A tyrosine flanked by charged side chains marks one helix of our target, UPF0251 protein ACD_82C00001G0002. Around it lie a hydrophobic stretch, a second helix and a loop bearing a phenylalanine. Against this site we place a helical minibinder of 77 residues. Every structure and outcome here is a computed prediction, and none has been tested experimentally.

Target sequence: MVRPIRKRFLRGQPGAYYFKPQGIPLRNLEEVVLEADEFEALRLHDYCNLNQIDASGQMEISQPTFARTLDRAYKKIAKALVDGSAIKISSFDAEL

Starting binder: SEDERVEAAAKFFYEFMSHLFPGFAEIVDESEVVELAAKFLRDLKEAKGKSEEKLADLFAKLFRAFRELIQKAREKS

Computed backbone of the complex, before any changes:
Amino acid sequence: MVRPIRKRFLRGQPGAYYFKPQGIPLRNLEEVVLEADEFEALRLHDYCNLNQIDASGQMEISQPTFARTLDRAYKKIAKALVDGSAIKISSFDAEL
Amino acid sequence: SEDERVEAAAKFFYEFMSHLFPGFAEIVDESEVVELAAKFLRDLKEAKGKSEEKLADLFAKLFRAFRELIQKAREKS
Repeated sequence: MVRPIRKRFLRGQPGAYYFKPQGIPLRNLEEVVLEADEFEALRLHDYCNLNQIDASGQMEISQPTFARTLDRAYKKIAKALVDGSAIKISSFDAEL
Repeated sequence: SEDERVEAAAKFFYEFMSHLFPGFAEIVDESEVVELAAKFLRDLKEAKGKSEEKLADLFAKLFRAFRELIQKAREKS
């Protein structure tokens, strides 16, 4: 554990991506925030097909920390789909 | 109807994935993604009132099936 990805990742990132479902007025639209580490865990494991050990290695975190981060991401996305909430990604734009 | 709501939510999920992962729409068929998401949403409805851990387990299963679709599509391209 040389350094937490959270410190570097969160400090240097501009804006965020924002996704909203069609047909919901903005004033009624709730928002779920997907943190940068949560998005990266999802990308590495589920899009890039890395197992959790290899993915956690790329993020420089332990595998148990990776698993908890991934579980948080899954819960947030599931909640957004069920509730019709917008999804905001805190640091996707930040060249991760 | 419930089926229409499920389909609309599944299409929202497809658009979300297509935006976050460049090239996704070119390698995975929309109908397969919509069908998987629809099954997930029906399973989620049956889990109404369950803990957030149960919801995460259901979504992990969806993403596992989804990852298999991506891998199959990459093998064909």

All mutations are in the binder. Each candidate is built from, and compared with, the reference, meaning the best design so far.

We begin in the binder's fourth helix with p.Ala60Arg, which is predicted to be advantageous. Alanine rests against the target's Tyr74. Arginine keeps that contact and reaches the target's Asp71 to form a salt bridge, the likely source of the gain. This becomes the reference.

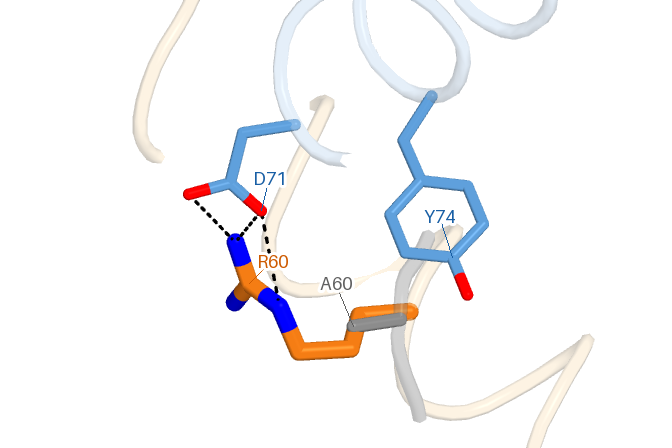
The p.Ala60Arg mutation beside Asp71 and Tyr74, with the old side chain gray, the new one orange and target residues blue. The close-ups each come from a single predicted structure, whose polar contacts are dashed; only those that persist from model to model count as bonds in the text.

Together, p.Phe16Asn, p.Phe24Leu and p.Ile27Val are predicted to be tolerated, and the reference stays. In the first helix, Asn16 still meets the target's Phe19 and Ile87 but loses Ile77. In the second, position 24 only grazes the target's Tyr47 and position 27 has no lasting partner, before or after.

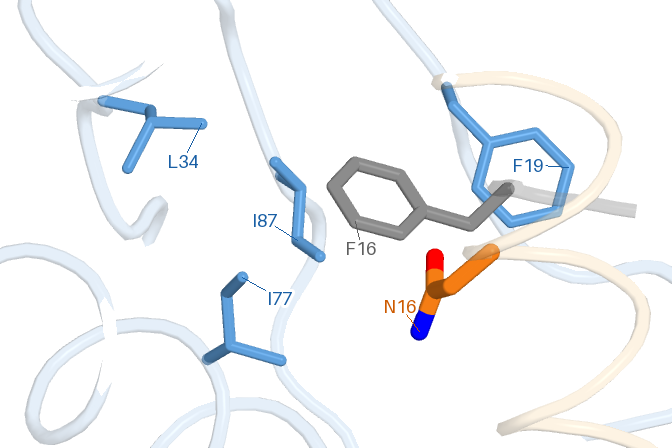
The p.Phe16Asn mutation with target Phe19, Leu34, Ile77 and Ile87.

A charge reversal in the third helix, p.Glu30Lys, comes out neutral in the prediction. Neither side chain holds a contact with the target, which probably explains the indifference. We keep glutamate.

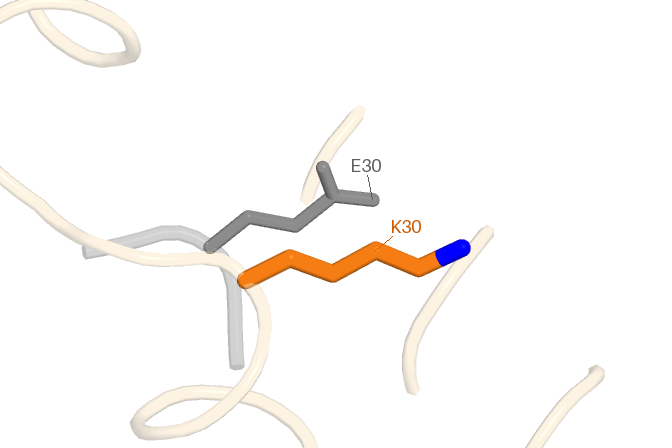
The p.Glu30Lys mutation, with no target residue close enough to draw.

For p.His19Glu, in the first helix, the forecast is also one of tolerance. Both residues lean on the target's Phe19 and hydrogen-bond to its Gly15 backbone to backbone, which needs no particular side chain. Histidine stays.

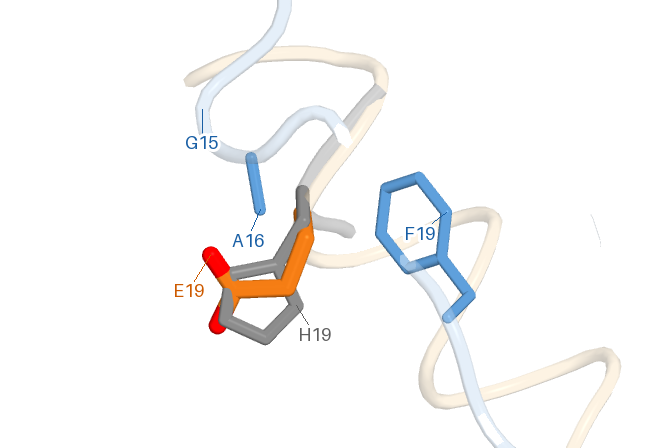
The p.His19Glu mutation near target Gly15, Ala16 and Phe19.

The next candidate combines p.Glu15Asp, p.Lys45Phe and p.Ser77Gln, and is predicted to be advantageous. Lys45, in the third helix, has no steady partner, whereas phenylalanine settles against the target's Val82, as the binder's Lys48 now does too. Position 15 still just brushes the target's Phe19, and the terminal residue stays clear. Covering valine is a plausible benefit, though no mutation is tested alone. All three enter the reference.

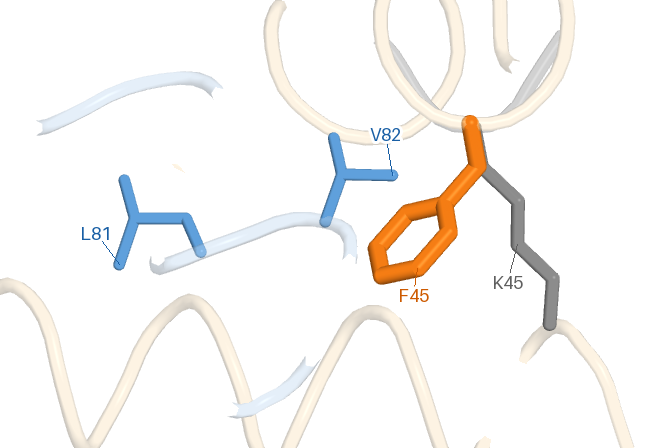
The p.Lys45Phe mutation beside target Leu81 and Val82.

In the fourth helix, p.Phe63Ile is expected to be advantageous. Isoleucine retains the target's Asp46 and Tyr74 but gives up Leu42, and the binder's Arg67 and Ile70 lose contacts as well. These losses do not explain the gain; perhaps a smaller side chain fits more comfortably. We carry it forward.

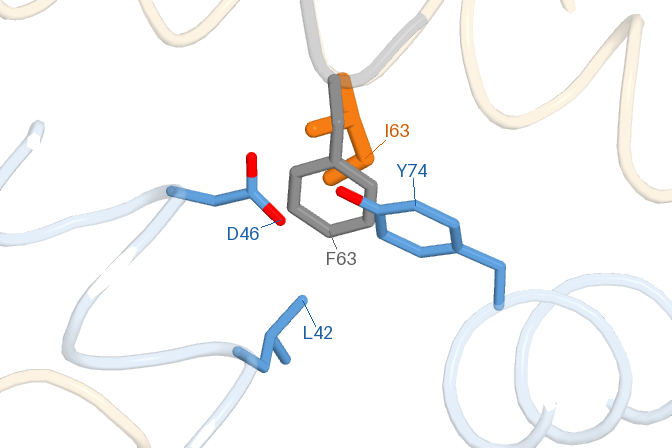
The p.Phe63Ile mutation with target Leu42, Asp46 and Tyr74.

Pairing p.Phe16Gln with p.Ala56Val is predicted to be tolerated. Gln16 keeps the target's Ile87 but lets go of Phe19 and Ile77, while position 56, in the fourth helix, stays against its Lys75. The binder shifts and its Phe12 finds new partners, possibly compensating. The reference is unchanged.

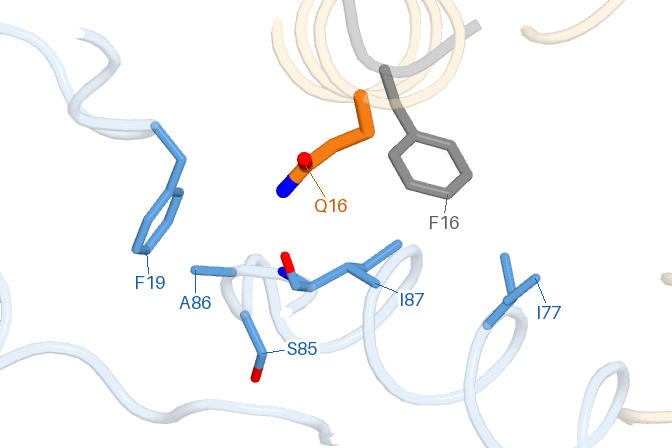
The p.Phe16Gln mutation near target Phe19, Ile77 and Ile87.

In the loop after the first helix, p.Phe21Met makes no predicted difference. Methionine lies against the target's Tyr47 just as phenylalanine does, suggesting that this contact needs no ring. The mutation is not retained.

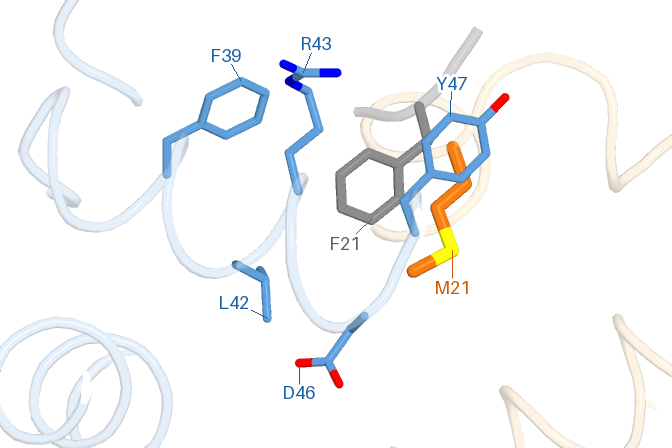
The p.Phe21Met mutation with target Phe39, Leu42, Arg43 and Tyr47.

Now take p.His19Leu, p.Leu20Phe and p.Arg60Asn, which together are predicted to be damaging. Leu19 adds contact with the target's Ala16. Its neighbour Phe20 leaves the target's Phe39 and spreads from Gly15 to Phe19 and onto Ile87 and Ile89. Asn60 keeps the target's Tyr74 but cannot form the salt bridge to Asp71. That loss may outweigh the added packing, although the blame cannot be assigned. We discard all three.

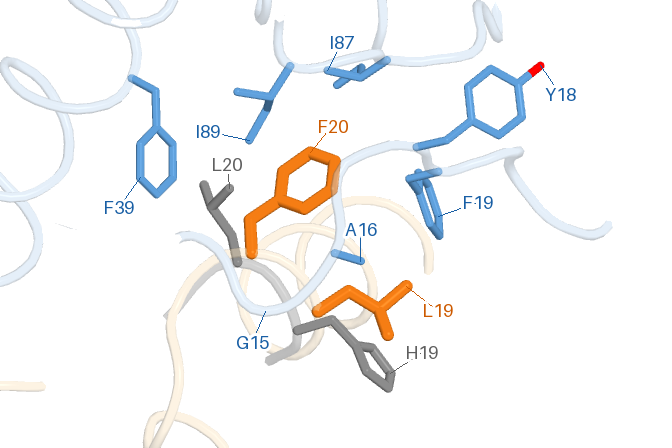
The p.Leu20Phe and p.His19Leu mutations near target Ala16, Phe19, Phe39 and Ile89.

On its own, p.Arg60Tyr is computed to be damaging. Tyrosine still touches the target's Tyr74, but the salt bridge with Asp71 disappears. This suggests that arginine's charge matters more here than bulk, and arginine remains.

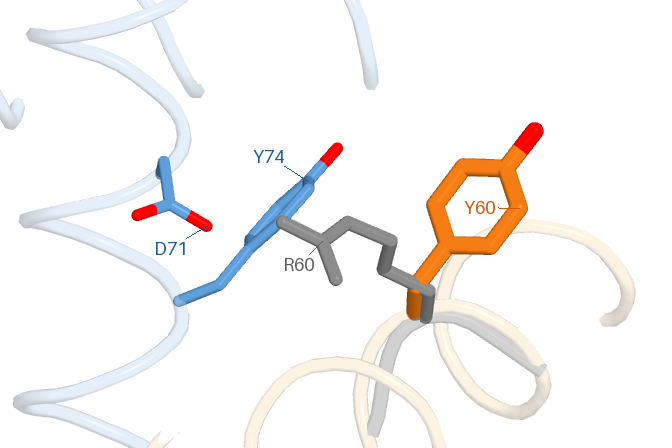
The p.Arg60Tyr mutation beside target Asp71 and Tyr74.

With p.Glu53Ile and p.Phe59Asp, both in the fourth helix, the predicted effect is damaging. Ile53 forfeits glutamate's salt bridge to the target's Lys75. Phe59 spans the target's Tyr74, Ile77, Ala78 and Leu81, whereas aspartate meets only Ile77 and Ala78, placing a charge against nonpolar surface. Either change could be responsible, and neither is kept.

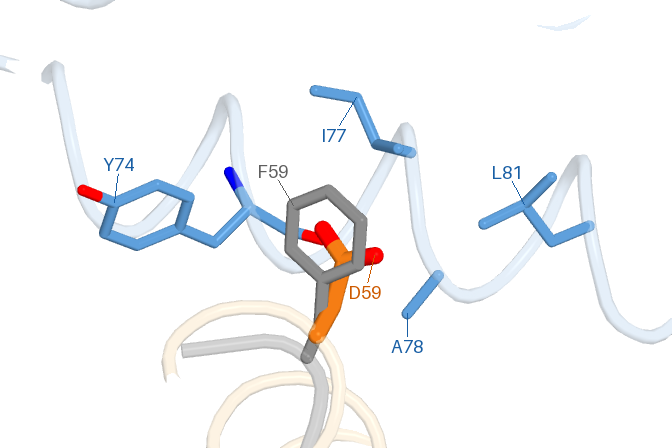
The p.Phe59Asp mutation with target Tyr74, Ile77, Ala78 and Leu81.

Back in the first helix, p.Phe12Met is expected to be tolerated. Methionine preserves contact with the target's Pro21, Leu81 and Ile87, trading Phe19 and Lys20 for Ala86. A flexible nonpolar chain seems an adequate substitute, but the reference stands.

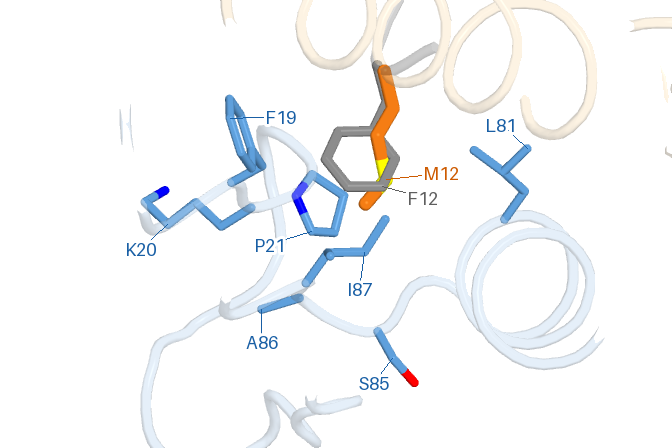
The p.Phe12Met mutation near target Phe19, Pro21, Leu81 and Ile87.

A polar replacement, p.Phe12Gln, is likewise predicted to be tolerated. Glutamine loses the target's Ile87 but keeps phenylalanine's other partners and hydrogen-bonds to the backbone of the target's Phe19 and Ser85. Those bonds may repay the cost of tucking in an amide. Phenylalanine stays.

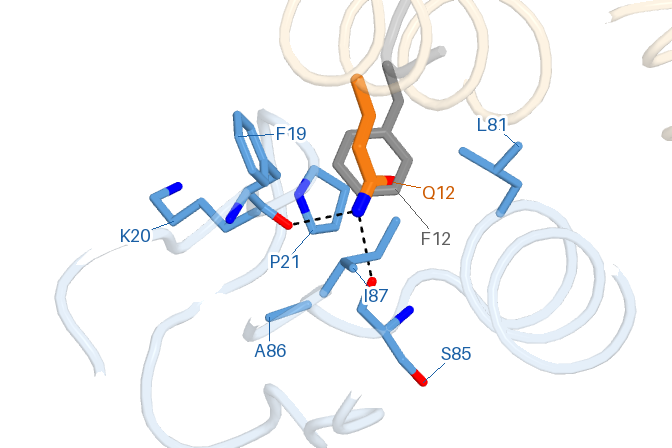
The p.Phe12Gln mutation near target Phe19, Leu81, Ser85 and Ile87.

The combination of p.Phe24Leu and p.Leu41Ala is neutral as modelled. Leu24 comes just within reach of the target's Tyr47, and Ala41, in the third helix, no longer reaches its Leu81. The binder's Glu53 also loses its salt bridge, while its Leu55 picks up the target's Val82. The lost contacts appear dispensable here, and we keep the reference.

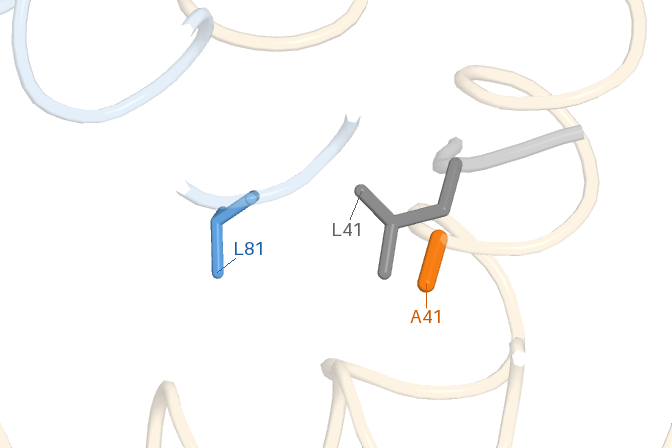
The p.Leu41Ala mutation beside target Leu81.

Next comes p.Phe59Thr, predicted to be advantageous. Of the ring's partners on the target helix, threonine keeps only Ile77, and the binder's Arg60 loses its salt bridge to Asp71. The contacts do not account for the improvement. One possibility is that a small side chain, uncharged unlike aspartate, lets the helices sit together more easily. This is our new reference.

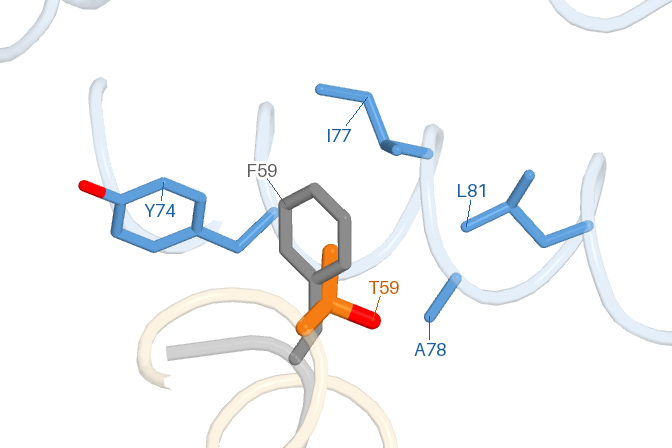
The p.Phe59Thr mutation with target Tyr74, Ile77, Ala78 and Leu81.

For p.Leu44Met with p.Ala56Gly, the prediction is advantageous. Leu44, in the third helix, only skims the target's Leu81 and Val82, while methionine nestles against both and reaches Ala78. Gly56 exchanges alanine's firm contact with the target's Lys75 for light touches along that helix, and the binder's Lys48 gains a hydrogen bond to the backbone of the target's Val82. Longer reach and less bulk may cooperate, but their effects cannot be separated. Both are retained.

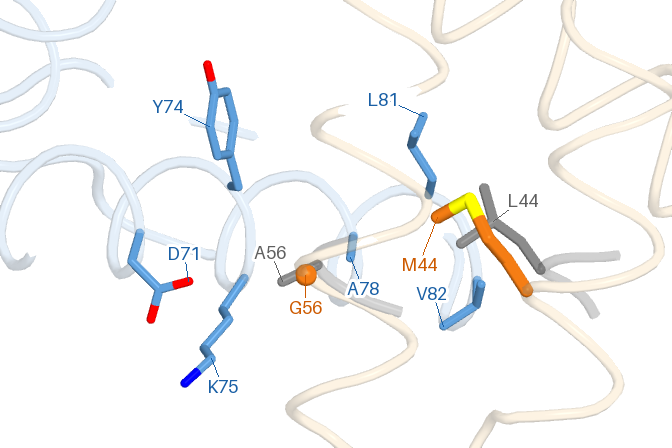
The p.Leu44Met and p.Ala56Gly mutations near target Lys75, Ala78, Leu81 and Val82.

That candidate is the best overall, predicted to be far better than the start, with a confidently modelled interface. It carries p.Glu15Asp, p.Leu44Met, p.Lys45Phe, p.Ala56Gly, p.Phe59Thr, p.Arg60Ala's reverse, namely p.Ala60Arg, p.Phe63Ile and p.Ser77Gln.

Final binder: SEDERVEAAAKFFYDFMSHLFPGFAEIVDESEVVELAAKFLRDMFEAKGKSEEKLGDLTRKLIRAFRELIQKAREKQ

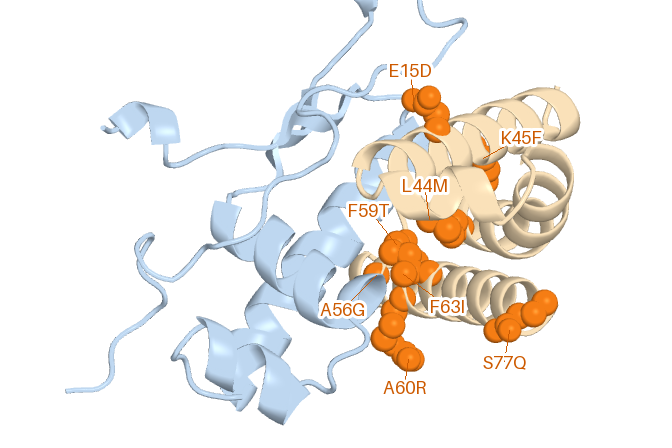
The final complex, with the target pale blue, the binder pale orange and side chains that differ from the start as orange spheres.

So what does this target want? The predictions favor nonpolar cover for its Ala78, Leu81 and Val82, supplied by binder positions 44 and 45, with Lys48 bonding to the target's Val82 backbone and Asp83. Facing its Tyr74 and Ile77, they favor compact, uncharged side chains at 59 and 63 over phenylalanine, and they accommodate glycine at 56. Binder positions 12, 16, 20 and 21 cover the target's Phe19, Ile87, Phe39 and Tyr47, although none of the rings among them appears essential.

Around this core, the favored design pairs the binder's Arg67 with the target's Asp46 and its Glu53 with the target's Lys75. Arginine is preferred at 60, even though its salt bridge is absent from the final model. The predictions argue against tyrosine there and, less certainly, against aspartate at 59 or the combination of Leu19, Phe20 and Asn60. They also warn against judging a design by how much of the target it touches.